# Reshaping a minibinder for an Ancylostoma SXP/RAL-2 protein

The target is an SXP/RAL-2 family protein from Ancylostoma hookworms, containing an Ani s 5-like cation-binding domain. The site combines proline-rich loops with neighbouring helices, and the binder is a 73-residue, three-helix protein.

Target sequence: MSRHCGTLPFQELPPGFVEVLPEDVIMRLRAVHENPSLTAEQQHEQIDQIMTSLPDELVERLPQPPGFENLPQSTRDQLRSIHRDKSLNWRQRAEKIRAVFDALPPHLRPQMPPPPPQFRGGMFILNFP

Starting binder: MKKKEILEWLEELRDLNFRRFEEYSKKGNKGLAEMYLWMYEKIERILRNSEGKSAEELFAELERVFSQAFLAR

Folding the sequences together gives this model.
């Protein structure tokens, strides 16, 4: 008898994603997230490939990431262009996104406490000052 | 790496997301409020389950939460 079904659900996707994404896409994203054989870099690349394969109209219906609501519109347009550029791999995309945030004056960047210094250069997409 | 430093940072981040949840709830922006509550709950779970984990493991767990929020759009 299976007993794991009665636990409060662990939400693996942000709210609003299951209403927008097709079920097969959700299952592919979940499979990447749950695959213990992937390195963090491999996981990022596979998620990147899934998301860039989706039609623009579908992606535009997804909720905004936390902290994006206060970015200048020109910055949001730059980020959208980078996220939708199919000629980039995950690492190239991450580098371009980092450059966009580095070019912002600090008061316009997403306002979050900076991570401890030893983690500021990692794969964390938002290397806050 | 001191585990205390990352725990303190996680607590600050958790509290920030809860304050943003409250702010957007008051403004009637349900979509953003739900996003910030989701972030709060994920970080709170990391903190609740932090015993026995290294600073590096805790940071990796947070990176996965942010990756889901930022790259899955």
């Amino acid at each position: 008898m299976s007993r794991h079904c009665g636990t409060l659900p662990f939400q693996e996707l942000p709210p609003g994603f299951v209403e927008v994404l097709p079920e097969d896409v959700i299952m592919r994203l979940r499979a990447v997230h749950e695959n213990p054989s992937l390195t963090a870099e491999q996981q990022h690349e596979q998620i990147d490939q899934i998301m860039t394969s989706l039609p623009d109209e579908l992606v535009e219906r997804l909720p905004q990431p936390p902290g994006f609501e206060n970015l200048p519109q020109s910055t949001r347009d730059q980020l959208r262009s980078i996220h939708r550029d199919k000629s980039l791999n995950w690492r190239q995309r991450a580098e371009k996104i980092r450059a966009v945030f580095d070019a912002l004056p600090p008061h316009l960047r997403p306002q979050m406490p900076p991570p401890p210094p030893q983690f500021r250069g990692g794969m964390f997409i938002l290397n806050f000052p | 790496m001191k585990k205390k430093e990352i725990l303190e940072w996680l607590e600050e981040l958790r509290d920030l997301n809860f304050r943003r949840f409250e702010e957007y709830s008051k403004k009637g922006n349900k979509g953003l409020a739900e996003m910030y509550l989701w972030m709060y709950e994920k970080i709170e779970r990391i903190l609740r389950n932090s015993e026995g984990k290294s600073a590096e493991e805790l940071f990796a767990e947070l990176e996965r939460v942010f990756s889901q929020a930022f790259l899955a759009r």

All structures and outcomes here are computed, with no experiment behind them. Each round changes the incumbent, the best design so far. Changes made together share one outcome, so explanations are inferences.

## Round 1: p.Tyr24Arg, p.Arg45Tyr, p.Ala72Thr

These changes render the binder less potent in the prediction. Originally, binder Tyr24 hydrogen-bonds to target Glu69, Ala72 touches target Phe17, and Arg45 has no stable partner. The variant cannot be placed reliably, so the cause stays open.

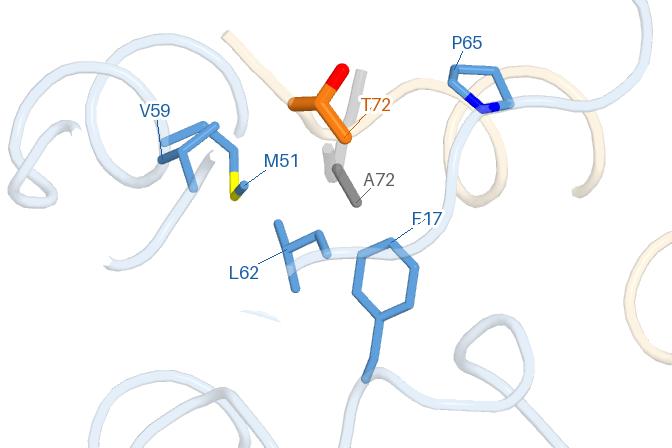
p.Ala72Thr, overlaid on the earlier pose near target Phe17 and Met51, with the old side chain gray, the new one orange and target residues blue. Here and below, any dashes link polar atoms that lie close in one sampled model; the text follows the consensus of the predictions, so the two can differ.

## Round 2: p.Tyr36Phe, p.Arg73Met

This pair likely makes a looser binder than the incumbent, by the modelling. Without its hydroxyl, binder residue 36 still meets target Pro66 but loses hydrogen bonds to Glu69 and the Gly67 backbone. Binder Met73 adds packing against target Phe68 and Leu79, apparently too little to compensate.

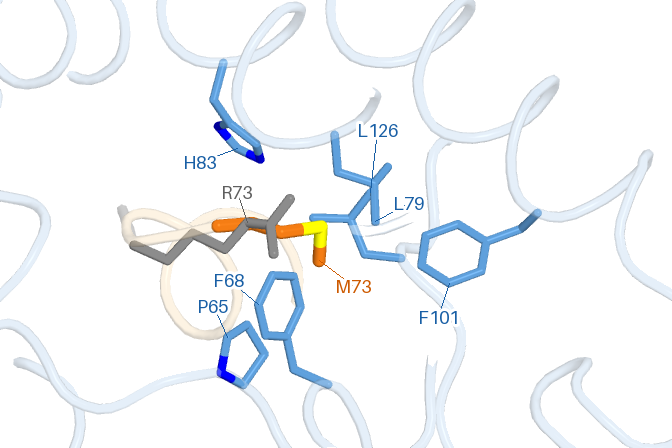
p.Arg73Met near target Pro65, Phe68, Leu79 and His83, with the old binder overlaid on the new pose.

## Round 3: p.Ile6Leu, p.Ser67Ala

The binder bearing these changes far outperforms the incumbent computationally and replaces it. In the first helix, Leu6 keeps target Phe119 and also reaches Pro116, perhaps because leucine branches farther from the backbone. In the third, Ala67 gives up serine's hydrogen bond to target His44, although alanine generally favors helices.

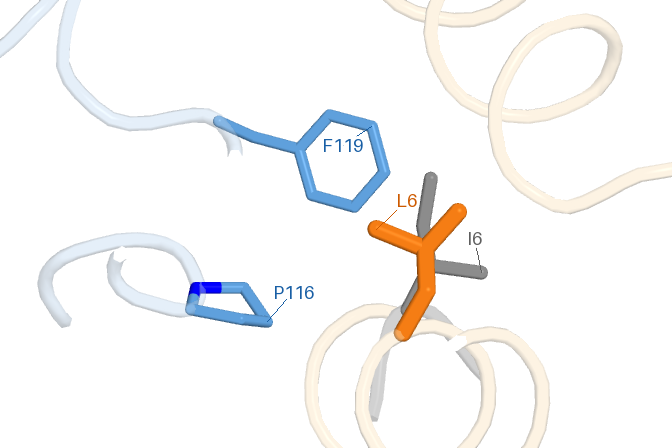
p.Ile6Leu beside target Pro116 and Phe119.

## Round 4: p.Leu6Asp, p.Tyr36His, p.Phe70Met

If these are applied, predicted binding goes down sharply, and no dependable pose emerges. Aspartate puts charge where leucine met nonpolar rings, and histidine lacks tyrosine's reach. Methionine replaces the binder ring lying against target Pro65, Pro66 and Phe68. Any of these could contribute.

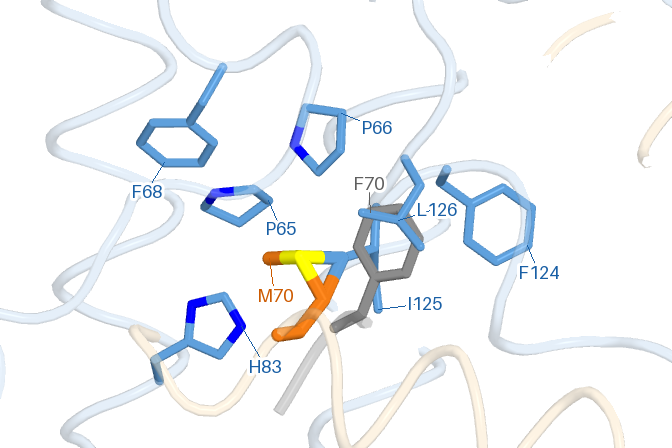
p.Phe70Met with target Pro65, Pro66 and Phe68.

## Round 5: p.Leu6Phe, p.Lys42Glu, p.Phe59Met

When you put these in, modelled affinity falls steeply. Binder Phe6 loses target Pro116, while Met59 retains phenylalanine's partners. Reversing the charge at binder position 42 removes a salt bridge to target Glu12 and a hydrogen bond to the Gln11 backbone, plausibly a substantial cost.

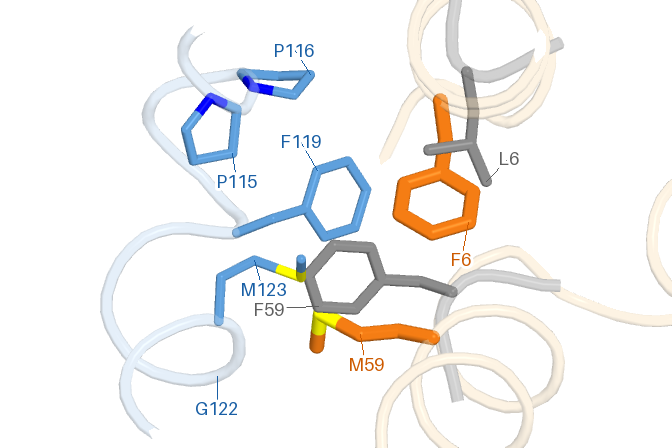
p.Phe59Met and p.Leu6Phe around target Pro116, Phe119 and Met123.

## Round 6: p.Tyr36Lys, p.Phe70Arg

The pair is predicted to render the binder much less potent. Both original rings rest on target Pro66, and flexible, charged chains are poor substitutes for flat faces against proline. The variant's pose is too uncertain to confirm that reading.

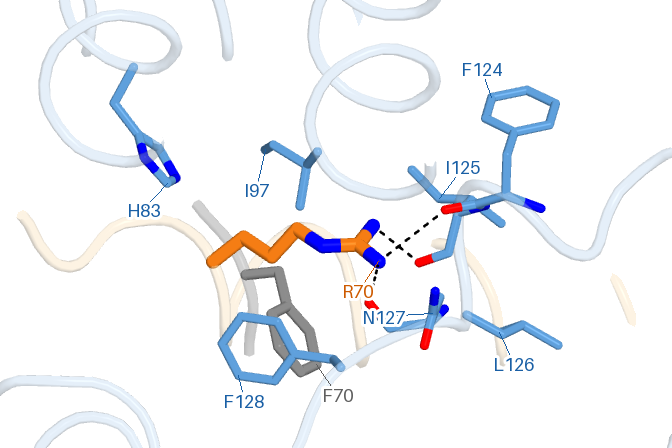
p.Phe70Arg with target His83, Ile97 and Leu126.

## Round 7: p.Phe66Met, p.Phe70Met

These changes likely loosen binding relative to the incumbent, according to the calculation. Binder Met66 keeps target Met112 but loses Met123. Binder Met70 leaves target Pro65 and Pro66, touching Phe68 and Ile97. Hydrophobicity alone seems insufficient to replace these two rings.

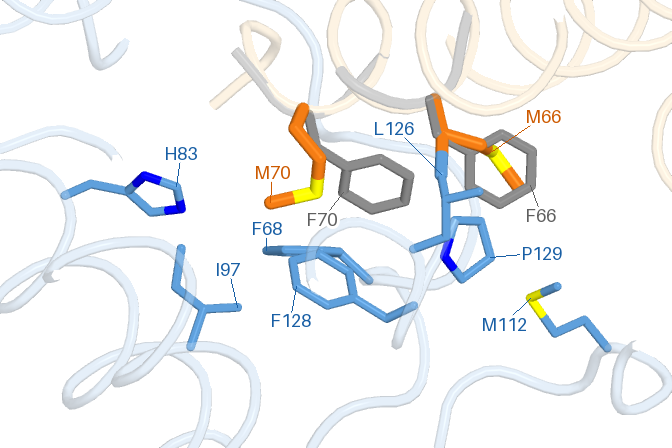
p.Phe70Met and p.Phe66Met among target Phe68, Ile97, Met112 and Leu126.

## Round 8: p.Gln68Met, p.Phe70Tyr, p.Leu71Met

The binder bearing this trio is predicted to outperform the incumbent, and takes its place. Binder Tyr70 preserves the proline packing and adds a hydrogen bond to the target Pro66 backbone. Binder residue 68 moves from target Glu12 to His33 and Ile47. Binder Met71 adds target Leu29 and Ile47 to Phe17 and Met51, suggesting that flexible, nonpolar chains suit this hydrophobic patch.

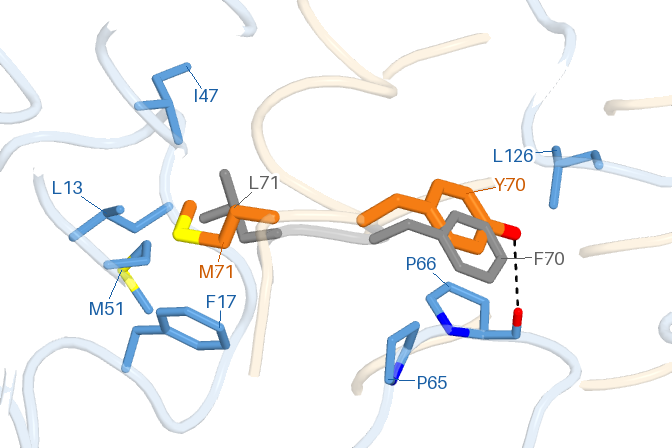
p.Phe70Tyr and p.Leu71Met with target Phe17, Ile47, Met51, Pro65 and Pro66.

## Round 9: p.Leu13Phe, p.Trp38Leu, p.Arg73Tyr

Apply these, and computed binding drops a long way. Binder Phe13 loses target Met112 and only grazes Pro113. Binder Leu38 gives up tryptophan's packing on target Pro14 and Pro15 and its bond to the Leu13 backbone. Binder Tyr73 lacks arginine's hydrogen bonds to the backbone of target Pro63 and Gln64, though its own backbone bonds to target His83.

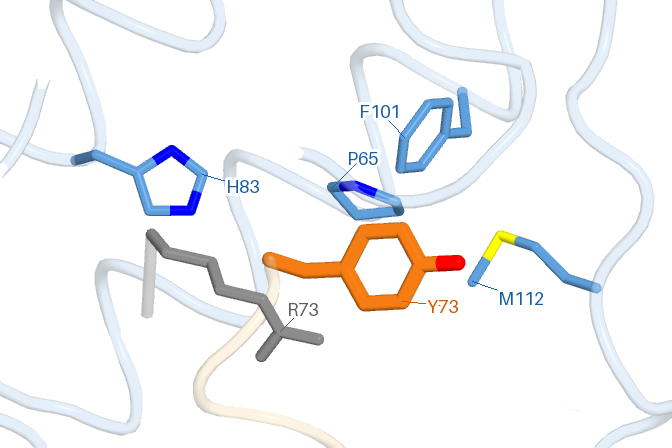
p.Arg73Tyr near target Pro65 and His83, with the old binder overlaid on the new pose.

## Round 10: p.Trp38Phe, p.Met71Trp

With these in the binder, expected affinity falls markedly. Binder Phe38 keeps tryptophan's packing partners but cannot donate a hydrogen bond to the target Leu13 backbone. Binder Trp71 trades target Met51 for Leu13, and may be too bulky for the patch.

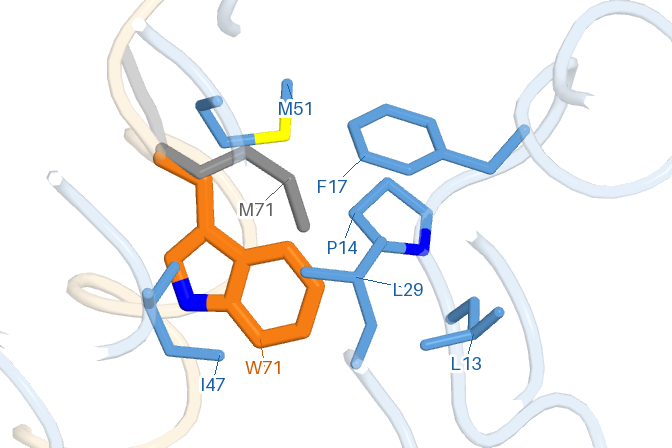
p.Met71Trp among target Leu13, Phe17, Leu29, Ile47 and Met51.

## Round 11: p.Glu12Met, p.Ala67Ser, p.Ala72Asn

These render the binder neither more nor less potent in the model, so the incumbent stays. Binder Met12 touches target Pro113 as glutamate did. Binder Asn72 adds hydrogen bonds to target Thr52 and the His83 backbone, without net benefit. Binder Ser67 merely brushes target His44, and its tolerated return hints that Leu6 mattered more in round 3.

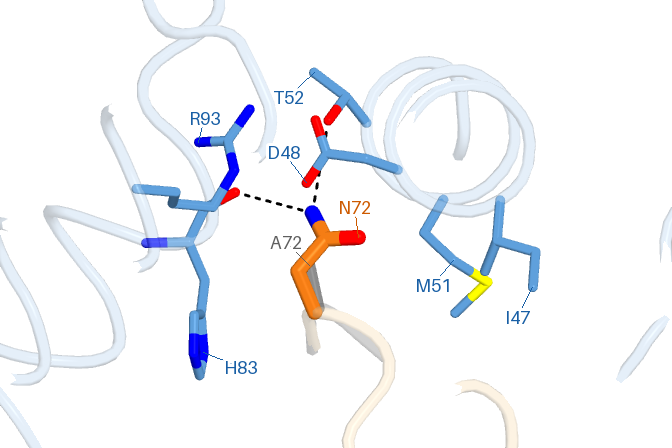
p.Ala72Asn near target Asp48, Thr52, His83 and Arg93.

## Round 12: p.Tyr24Glu, p.Leu32Phe, p.Phe59Met

This set likely leaves predicted binding neither tighter nor looser, and is not kept. Binder Glu24 replaces a hydrogen bond to target Glu69 with a nearby like charge. Binder Phe32 adds packing on target Gln64 and Phe68, possibly offsetting that. Binder Met59 still meets target Phe119, making it a less likely cause of the round 5 decline.

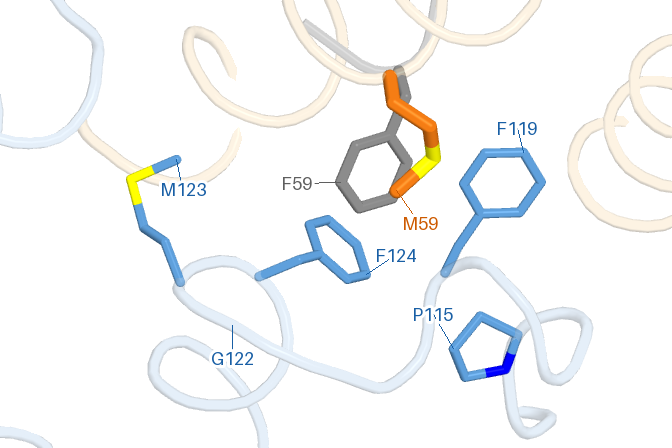
p.Phe59Met near target Phe119, Met123 and Phe124.

## Round 13: p.Arg45Asp, p.Glu63Gln, p.Met68Pro

The binder bearing these greatly underperforms the incumbent in the prediction. Binder position 45 has no lasting target contact either way, and Gln63 slips off target Ala40. Binder Pro68 loses methionine's packing on target His33 and Ile47, and proline may also distort the third helix.

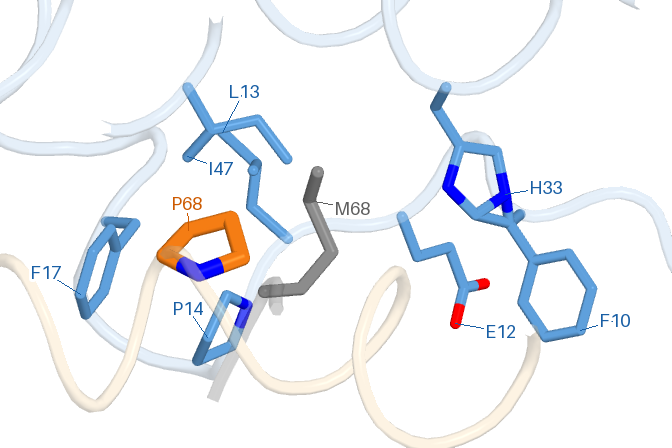
p.Met68Pro near target Leu13, Phe17, His33 and Ile47.

## Round 14: p.Met68Val, p.Ala69Val

If both are applied, modelled binding goes down substantially. Binder Val68 touches target Phe17 and Ile47 but loses His33. Binder Val69 adds target Pro14 and Pro65 to Pro66. The extra contacts do not explain the decline, but adjacent beta-branched residues may strain the helix or crowd the interface.

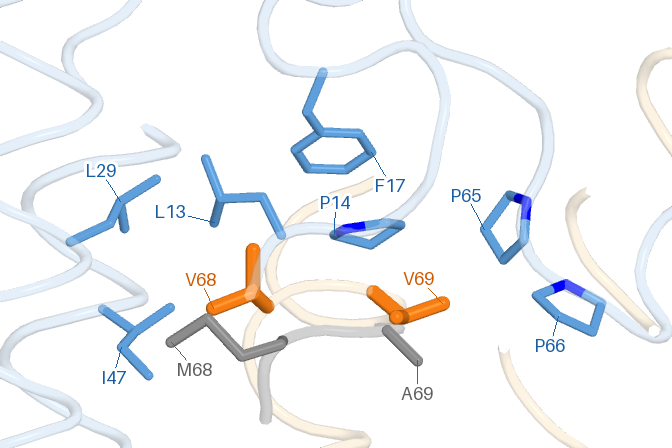
p.Met68Val and p.Ala69Val with target Pro14, Phe17, Ile47, Pro65 and Pro66.

## Round 15: p.Glu34Ile, p.Glu63Gln

When you introduce these, predicted affinity holds, and the incumbent remains. Binder Ile34 touches target Pro15 just as glutamate did. Binder Gln63 keeps target Ala40 and adds hydrogen bonds to His44 and Gly122. Its tolerance here points toward the other changes in round 13, especially proline.

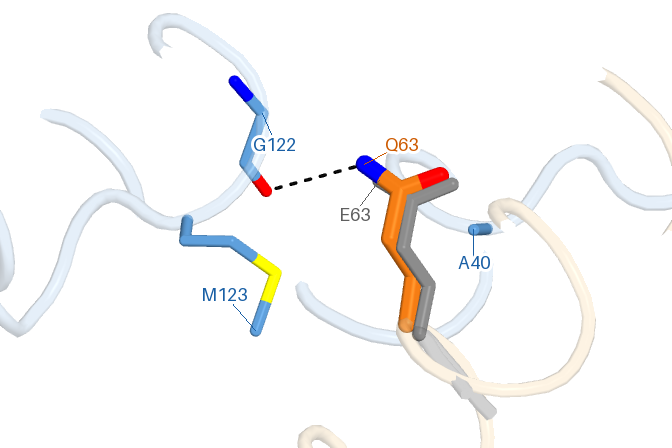
p.Glu63Gln near target Ala40, Gly122 and Met123.

## Round 16: p.Leu32Gln, p.Ala60Glu, p.Arg64Lys

These changes are predicted to render the binder more potent, and are carried forward. Binder Glu60 reaches target Ala40, which alanine did not, and hydrogen-bonds to its backbone. Binder Lys64 keeps target Gln43, adds Ala40 and bonds to the Leu38 backbone. Together they may secure another edge of the interface. Binder Gln32, like leucine, rests on target Glu69.

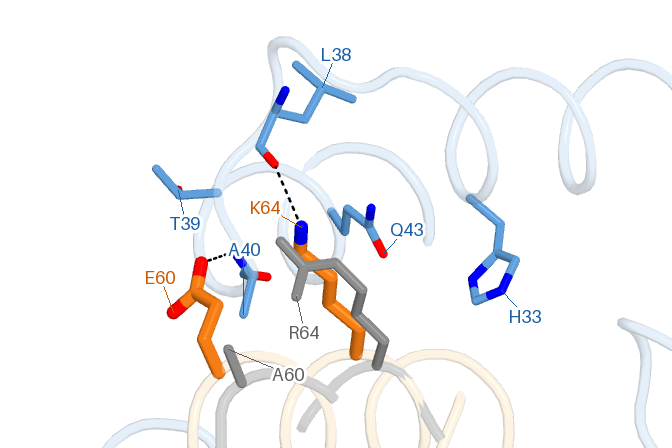
p.Arg64Lys and p.Ala60Glu near target Leu38, Ala40 and Gln43.

## The resulting design

The best design combines rounds 3, 8 and 16. Its predicted binding is far better than the starting binder's, and its interface is modelled with confidence.

Final binder: MKKKELLEWLEELRDLNFRRFEEYSKKGNKGQAEMYLWMYEKIERILRNSEGKSAEELFEELEKVFAMAYMAR

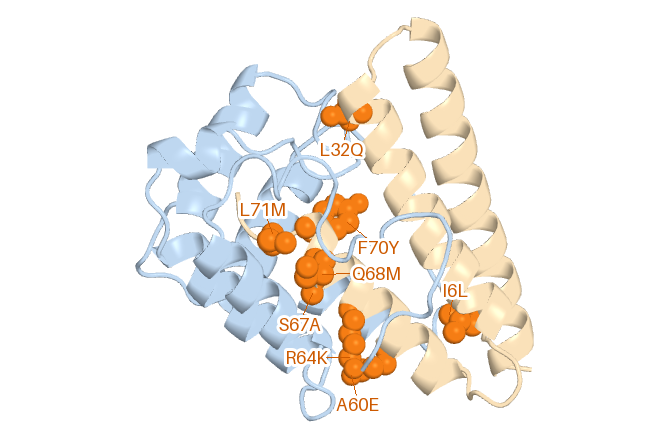
The final complex, with the target pale blue, the binder pale orange and side chains that differ from the start as orange spheres.

## What this target wants

The predictions favor aromatic rings against the target's prolines, especially rings that also donate hydrogen bonds. Binder Tyr36 and Tyr70 serve the loop around target Pro66, while Trp38 covers target Pro14 and Pro15. Binder Trp9, never varied, lies along target Pro113 to Pro116.

Nonpolar contacts appear to depend on shape. The favored binder residues are leucine at 6 and 13, phenylalanine at 66, methionine at 68 and 71, and alanine at 69. Around them, the models favor binder Lys42 beside target Glu12, with Glu60, Lys64 and Arg73 reaching target backbone. Binder positions 12, 34, 59 and 63 look more permissive.

The predictions discourage charge at binder positions 6, 36 and 70, an acid at 42, tryptophan at 71, and proline or paired valines near the end of the third helix. These preferences come from combined changes, so each remains an inference.